The target is an N-acetyltransferase domain-containing protein from Pirellulaceae.

Target sequence: MKIRLLEIGPDLEIGTLSTDAPYLLADVVRASTELYSTVAAIRPWVCYLAEEDGSICGTCGFKGPPSNGKAEIAYFTFPGNESRGIATEMGRSLVEIATRADDSVQVFAQTLPSRNASHRVLEKLGFRPSVTIHHPDDGEVLEWLYSPV

Starting minibinder sequence: LRGNPPLTFGDLIKILKIRVRLLELFAEFARKHGISPEEAKRFMDFASEEPPDFAKAVIRELKGRFRDENIEKLVRAFIERRWREFLRSQ

Computed backbone of the complex, before any changes:
Amino acid sequence: MKIRLLEIGPDLEIGTLSTDAPYLLADVVRASTELYSTVAAIRPWVCYLAEEDGSICGTCGFKGPPSNGKAEIAYFTFPGNESRGIATEMGRSLVEIATRADDSVQVFAQTLPSRNASHRVLEKLGFRPSVTIHHPDDGEVLEWLYSPV
Amino acid sequence: LRGNPPLTFGDLIKILKIRVRLLELFAEFARKHGISPEEAKRFMDFASEEPPDFAKAVIRELKGRFRDENIEKLVRAFIERRWREFLRSQ
Repeated sequence: MKIRLLEIGPDLEIGTLSTDAPYLLADVVRASTELYSTVAAIRPWVCYLAEEDGSICGTCGFKGPPSNGKAEIAYFTFPGNESRGIATEMGRSLVEIATRADDSVQVFAQTLPSRNASHRVLEKLGFRPSVTIHHPDDGEVLEWLYSPV
Repeated sequence: LRGNPPLTFGDLIKILKIRVRLLELFAEFARKHGISPEEAKRFMDFASEEPPDFAKAVIRELKGRFRDENIEKLVRAFIERRWREFLRSQ
């Protein structure tokens, strides 16, 4: 499986992109545009589209540049593309981007505490659960730290 | 003008989840009301013109109670409102 990340930015030519979920693609681009109208994009700590076989199948990225030595990742697989390892490949690509940019940064992610598909993805990537914390918007979340063997 | 905190990428993911649920509930609504595929497309286009703040308003309403059941109630209310507006616009 081969996933390519396309940076979401002013040079992205949306009309050249193909996807099975055109409304979601439009939503991602619109929301990312709104985000960057209020927060400066600092490469490579930005948002990306995930492409497989010429089709956009998801989105992933960093919540922002490293803060206190840590950088949070997130990813979302478009419906119909689940259980194909796409989330794992997006996560792997983000870790590679982060490590290449600054190998001293602790990459982390947050999930719901109860067992779910994101737990399996993070385990495959070499993340380990760390702490449960209270998030004002989400309640309790489980934090995962990238800790490869 | 009231200032809102800036969106984060985490907020983007929440917005995408809400929109996926919206699409799924649109399909259910269309089946229940016998709406033709062409009319459903027109309705979805009409409903998609909702101001960009809808998903942000839903996130703000949830205030850390971001669970599927809460999203579902808000999305169903949104669909019913937009359907009535759509019918008036015909």

All structures here are computed, and every effect on binding is a judgment drawn from a predicted interface, not a measurement.

The first step applies K17V+R82E to the starting binder, the initial incumbent. Binder K17 lies against target F76, while R82, in the third helix, has no lasting contact. Predicted affinity decreases, so the incumbent stays. The variant cannot be placed reliably, but valine may be too short to replace lysine's hydrocarbon stem against the ring.

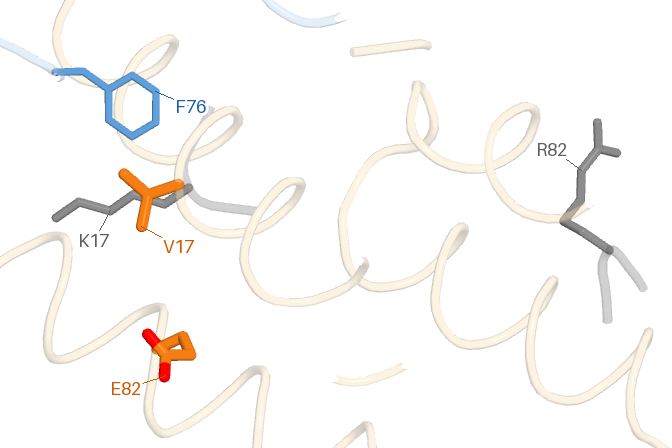
K17V+R82E with target F76; in the close-ups, old side chains are gray, new ones orange and target residues blue. In every panel, a dashed line is a polar contact in that particular model; the description keeps to bonds found in a majority of the models.

Step 2 is L7F+R19Y. Binder L7, in the opening loop, rests on target E34, and R19, in the first helix, forms a salt bridge with target D27 close to the like-charged R30. Predicted affinity falls, and no dependable complex emerges. Tyrosine would relieve the repulsion but forfeit the salt bridge, possibly a poor trade.

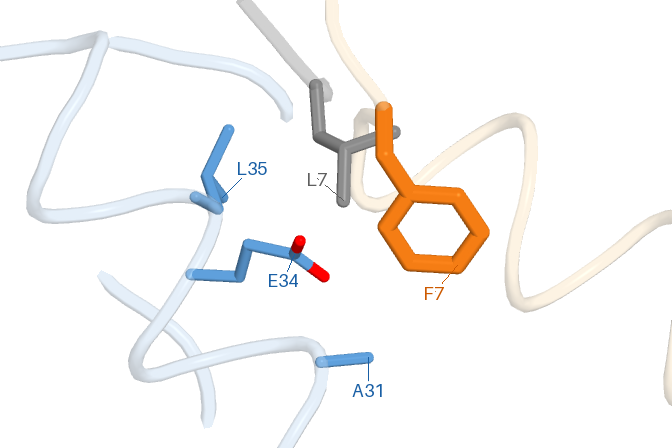
L7F with target A31, E34 and L35.

Step 3 makes V20W+K63F. Binder V20 sits among target L24, F76 and P79, while the binder's loop residue K63 grazes target P136 and D137. The result is lower predicted affinity and an uncertain pose. Tryptophan may overfill a hydrophobic space suited to valine.

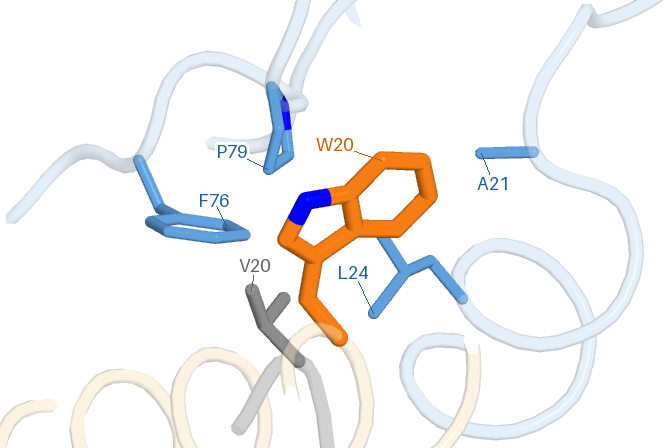
V20W with target A21, L24, F76 and P79.

In step 4, L16Y+D45M changes a leucine that meets target V28 and F76, and a second-helix aspartate hydrogen-bonded to target Y23. Predicted affinity decreases. With no trustworthy placement, either mutation could be responsible: tyrosine brings bulk and a hydroxyl to a nonpolar patch, and methionine is a poor hydrogen-bond partner.

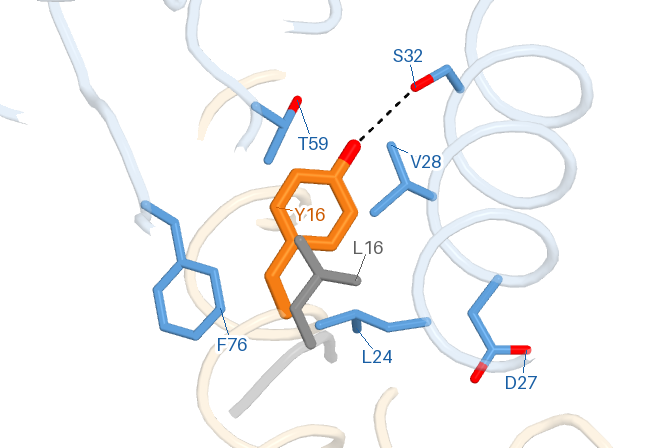
L16Y with target L24, V28 and F76 among the surrounding residues.

Step 5 combines K14P+K63F. Binder K14 forms a salt bridge with target D138, and binder K63 skims target P136 and D137. Predicted affinity drops, leaving the binding mode unresolved. Both mutations remove positive charge near an acidic loop, and proline probably also distorts the first helix.

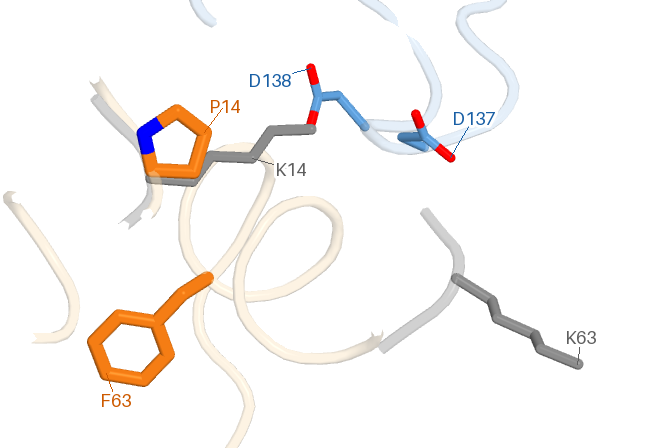
K14P+K63F, laid onto the incumbent's pose, with target D137 and D138.

Step 6 introduces L12Y+G64Y. Binder L12 contacts target A31, and the binder's loop residue G64 brushes target D137 and D138. The pair lowers predicted affinity and yields no reliable arrangement. Both sites may lie too close to the target to hold an aromatic ring.

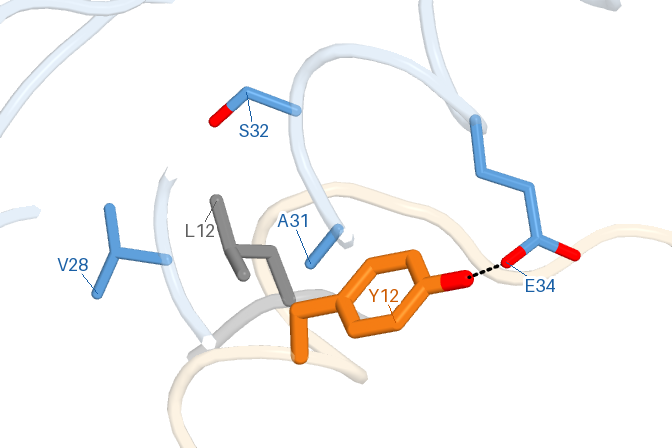
L12Y with target V28, A31, S32 and E34.

Step 7 tests F9D+L12M. Binder F9, in the first helix, lies against target strand residues C47, C60, G61 and A74, and L12 meets target A31. Predicted affinity decreases, and the pose is in doubt. Burying a short, charged aspartate in place of the ring seems costlier than exchanging leucine for methionine, although the effects are not separated.

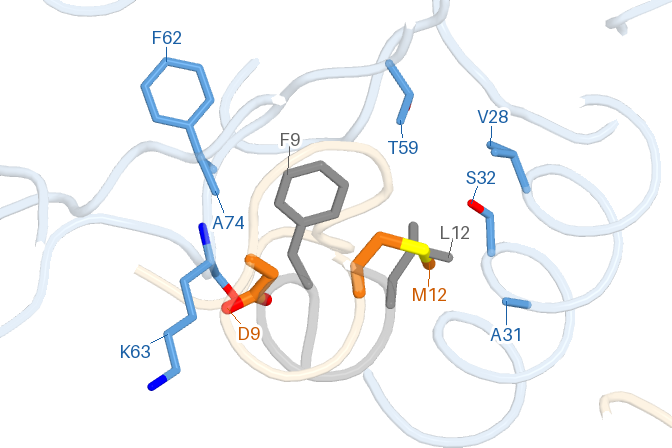
F9D+L12M, laid onto the incumbent's pose, with target residues including A31, T59 and A74.

Step 8 brings F9R+I13Y, replacing the same phenylalanine and an isoleucine that touches target F76. Predicted affinity is essentially unchanged, and the incumbent is retained. R9 reaches target L35, Y36, C47, F62 and K63 and hydrogen-bonds to the F62 backbone, while Y13 spreads over target A74, Y75 and F76. Binder K63 gains contact with target D137, and L7 leaves target E34. Arginine's long stem and polar tip, perhaps helped by the tyrosine, seem to compensate for the lost ring.

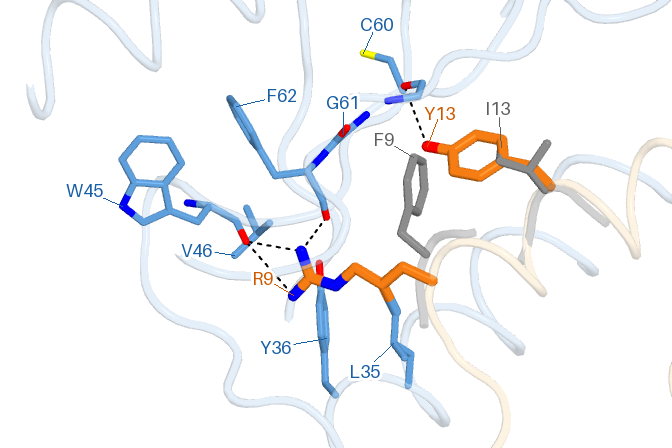
F9R+I13Y with target residues including L35, Y36, F62 and A74.

Step 9 applies P5K+L7A in the opening loop, where binder P5 has no persistent partner and L7 rests on target E34. Predicted affinity increases, making this variant the incumbent. K5 hydrogen-bonds to target S37, and A7 only grazes target L35 and V39. Binder P6 now meets target E34 and L35, and L12 reaches target S32. Losing a rigid proline and a bulky leucine may let the loop settle differently, but neither can be credited alone.

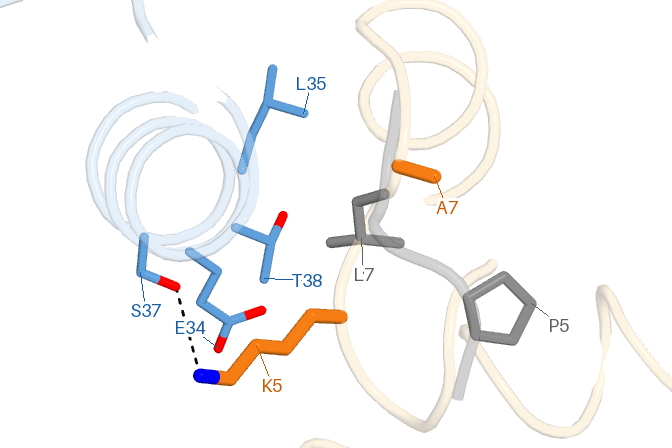
P5K+L7A with target E34, L35, S37 and T38.

Step 10 is K14R+G64A. Binder K14 pairs with target D138, and G64 now shares a backbone hydrogen bond with target D137. Predicted affinity declines, with no credible pose to inspect. Arginine keeps the charge but changes its geometry, while alanine may disfavor a loop conformation open to glycine.

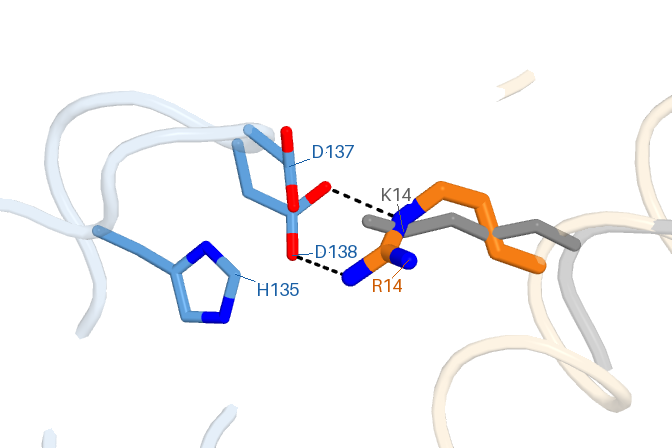
K14R with target H135, D137 and D138.

Step 11 makes L16A+G64A, changing a leucine that contacts target D27, V28 and F76, and the glycine bonded to target D137. Predicted affinity decreases sharply, and the binder cannot be positioned with confidence. Alanine at 16 probably leaves a hydrophobic gap, on top of any strain at 64.

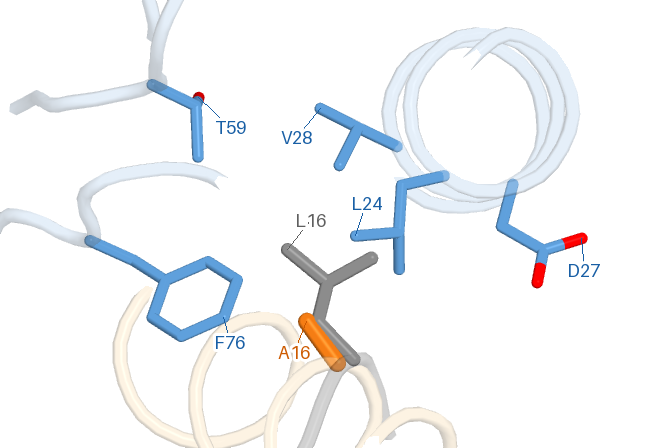
L16A with target L24, D27, V28, T59 and F76.

In step 12, A7M+F26A alters an alanine that lightly touches target L35 and V39, and a first-helix phenylalanine with no regular target contact. Predicted affinity rises substantially, and both mutations enter the incumbent. M7 lies against target E34, while A26 stays off the interface. Binder R2 gains a salt bridge with target D137, L12 reaches target V28, and L16 reaches target L24, though K5 and P6 lose their contacts. The first helix may be seated better, but the contacts do not reveal which mutation matters.

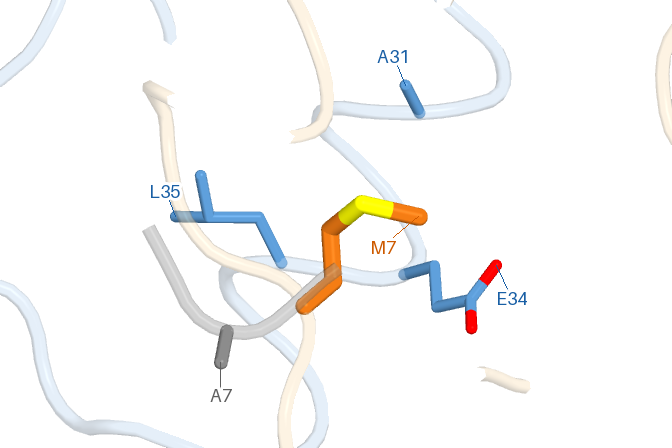
A7M with target A31, E34 and L35.

Step 13 combines I13A+L16W. In the incumbent, I13 covers target A74, Y75 and F76, and L16 meets target L24, V28 and F76. A large decrease in predicted affinity follows, without a dependable pose. One mutation may open a cavity while the other crowds its neighbors. Variants with alanine, tyrosine or tryptophan at 16 have now all fared worse, suggesting that leucine's size matters.

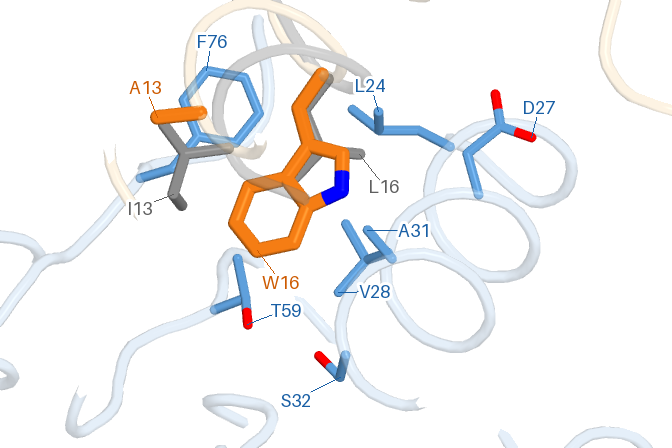
I13A+L16W with target residues including L24, V28 and F76.

Step 14 tests L12D+K14R. Binder L12 lies on target V28 and A31, and K14 holds the salt bridge to target D138. Predicted affinity falls steeply, and the complex is poorly defined. A carboxylate against these nonpolar residues is a plausible cause, though K14R also appeared in an earlier losing pair.

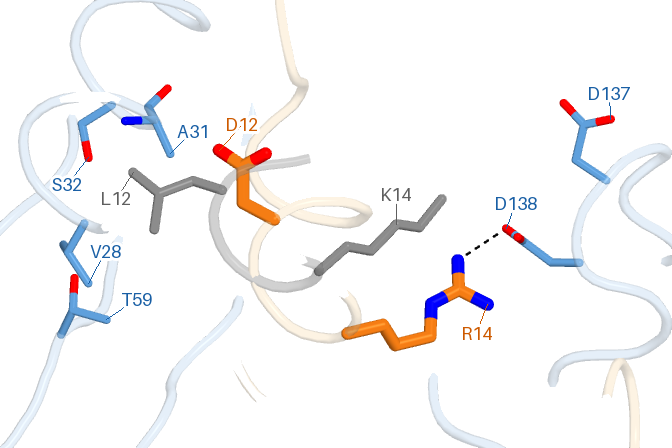
L12D+K14R with target residues including V28, A31 and D138.

Step 15 introduces F9K+K63A. Binder F9 contacts target C47, T59, C60, G61 and A74, and binder K63 now forms a salt bridge with target D137. Predicted affinity is much lower, and placement is unreliable. Alanine cannot keep the salt bridge, and lysine at 9 lacks the flat surface that phenylalanine and arginine both offer, which may matter here.

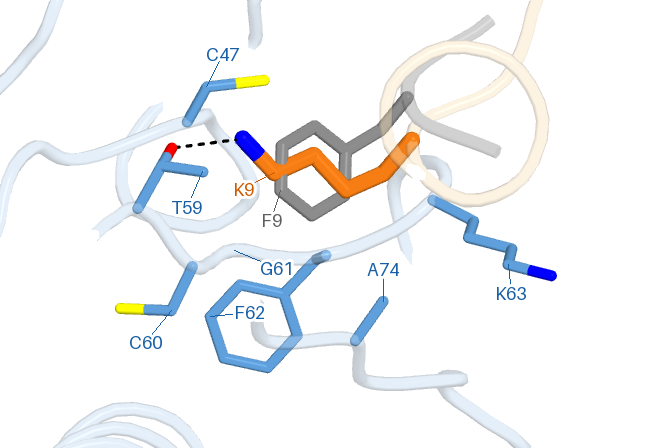
F9K with target residues including C47, C60, G61 and A74.

Step 16 applies M7A+P51F. Binder M7 rests on target E34, and P51, in the second helix, makes no sustained contact. Predicted affinity increases greatly, and this variant takes over as the incumbent. A7 again skims target L35 and V39, while F51 lies against target D27. Binder F9 adds target K63, L12 regains target S32, and M44 meets target Y23 as S48 withdraws from it. Binder R19 no longer sits close to target R30, and R2 loses its salt bridge. The new ring may extend the interface, and methionine at 7 is evidently dispensable in this setting, but neither mutation is tested alone.

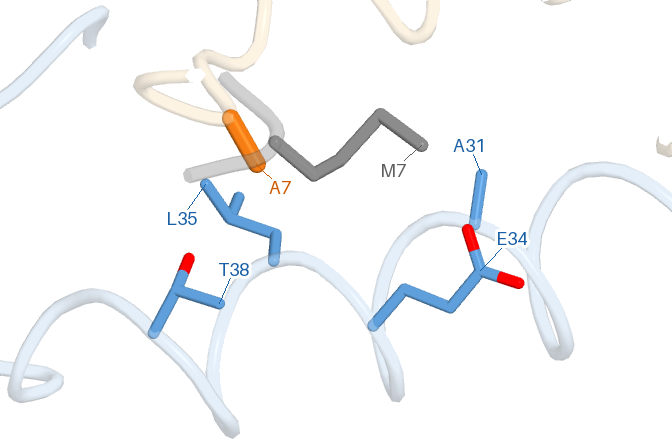
M7A with target A31, E34, L35 and T38.

Step 17 is I13F+S48G. Binder I13 touches target F76, and S48, in the second helix, only brushes target Y23. Predicted affinity decreases. F13 extends across target A74, Y75 and F76, binder I15 gains target D27, and G48 makes no lasting contact. However, F9 loses target T59, and L12 loses target A31 and S32. The ring may shift the first helix, or glycine may loosen the second; since tyrosine at 13 was tolerated alongside F9R, bulk alone is an incomplete explanation.

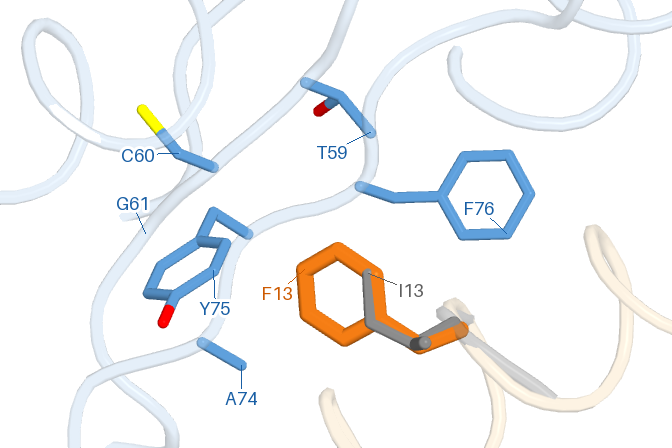
I13F with target residues including A74, Y75 and F76.

Step 18 makes F9S+R19Y. Binder F9 contacts target C47, T59, C60, G61, K63 and A74, while R19 lies along target Y23, L24 and D27, forming a salt bridge with the last. Predicted affinity drops markedly, and no convincing pose is found. Serine probably leaves the ring's site largely empty, and tyrosine again gives up the charge pairing.

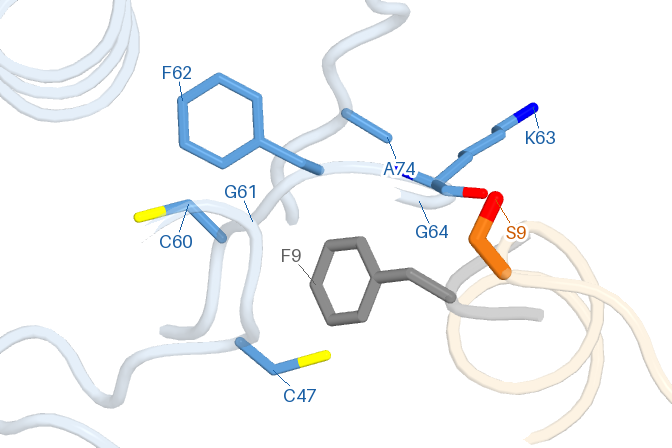
F9S, laid onto the incumbent's pose, with target residues including C47, C60, G61 and A74.

The best design is therefore the incumbent from step 16, which carries P5K+L7A+F26A+P51F. Its interface is modelled with confidence, and its predicted affinity is far above that of the start.

Final sequence: LRGNKPATFGDLIKILKIRVRLLELAAEFARKHGISPEEAKRFMDFASEEFPDFAKAVIRELKGRFRDENIEKLVRAFIERRWREFLRSQ

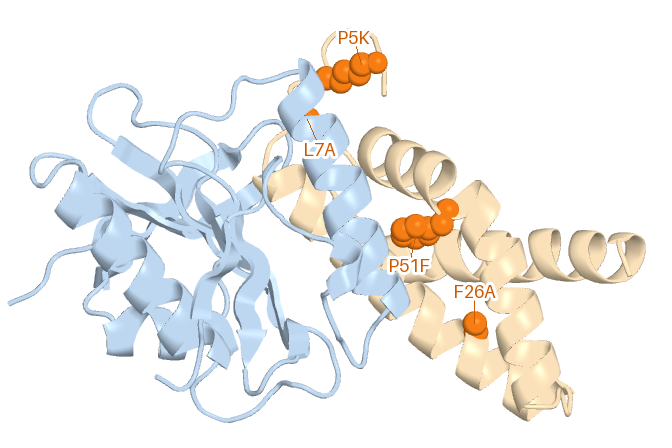
The final complex, with the target pale blue, the binder pale orange and side chains that differ from the start as orange spheres.

For this target, the predictions favor a binder whose first helix presents a closely fitted hydrophobic face. Binder F9 covers the strand surface around target C47, C60, G61 and A74, L12 meets target V28, A31 and S32, and I13, L16, V20 and the stem of K17 gather around target F76. Position 9 appears to need a large side chain with a flat group, arginine being the only replacement tolerated, and then alongside I13Y. Positions 12, 13, 16 and 20 suit medium-sized aliphatic residues.

Around that face, the predictions favor positive side chains opposite acidic ones: binder K14, R19, K56 and K63 pair with target D138, D27, E34 and D137, respectively. Glycine suits position 64, whose backbone bonds to target D137. The second helix extends the interface, with M44 and D45 at target Y23, F51 at target D27 and P52 at target R30.

The changes to avoid, with the caution that all mutations came in pairs, are aromatic rings at 12, 16 or 20, small or acidic residues on the hydrophobic face, proline within the first helix, and loss of the salt bridges at 14, 19 and 63. Every predicted gain came from leaving those positions intact and altering the opening loop or residues that had no lasting contact with the target.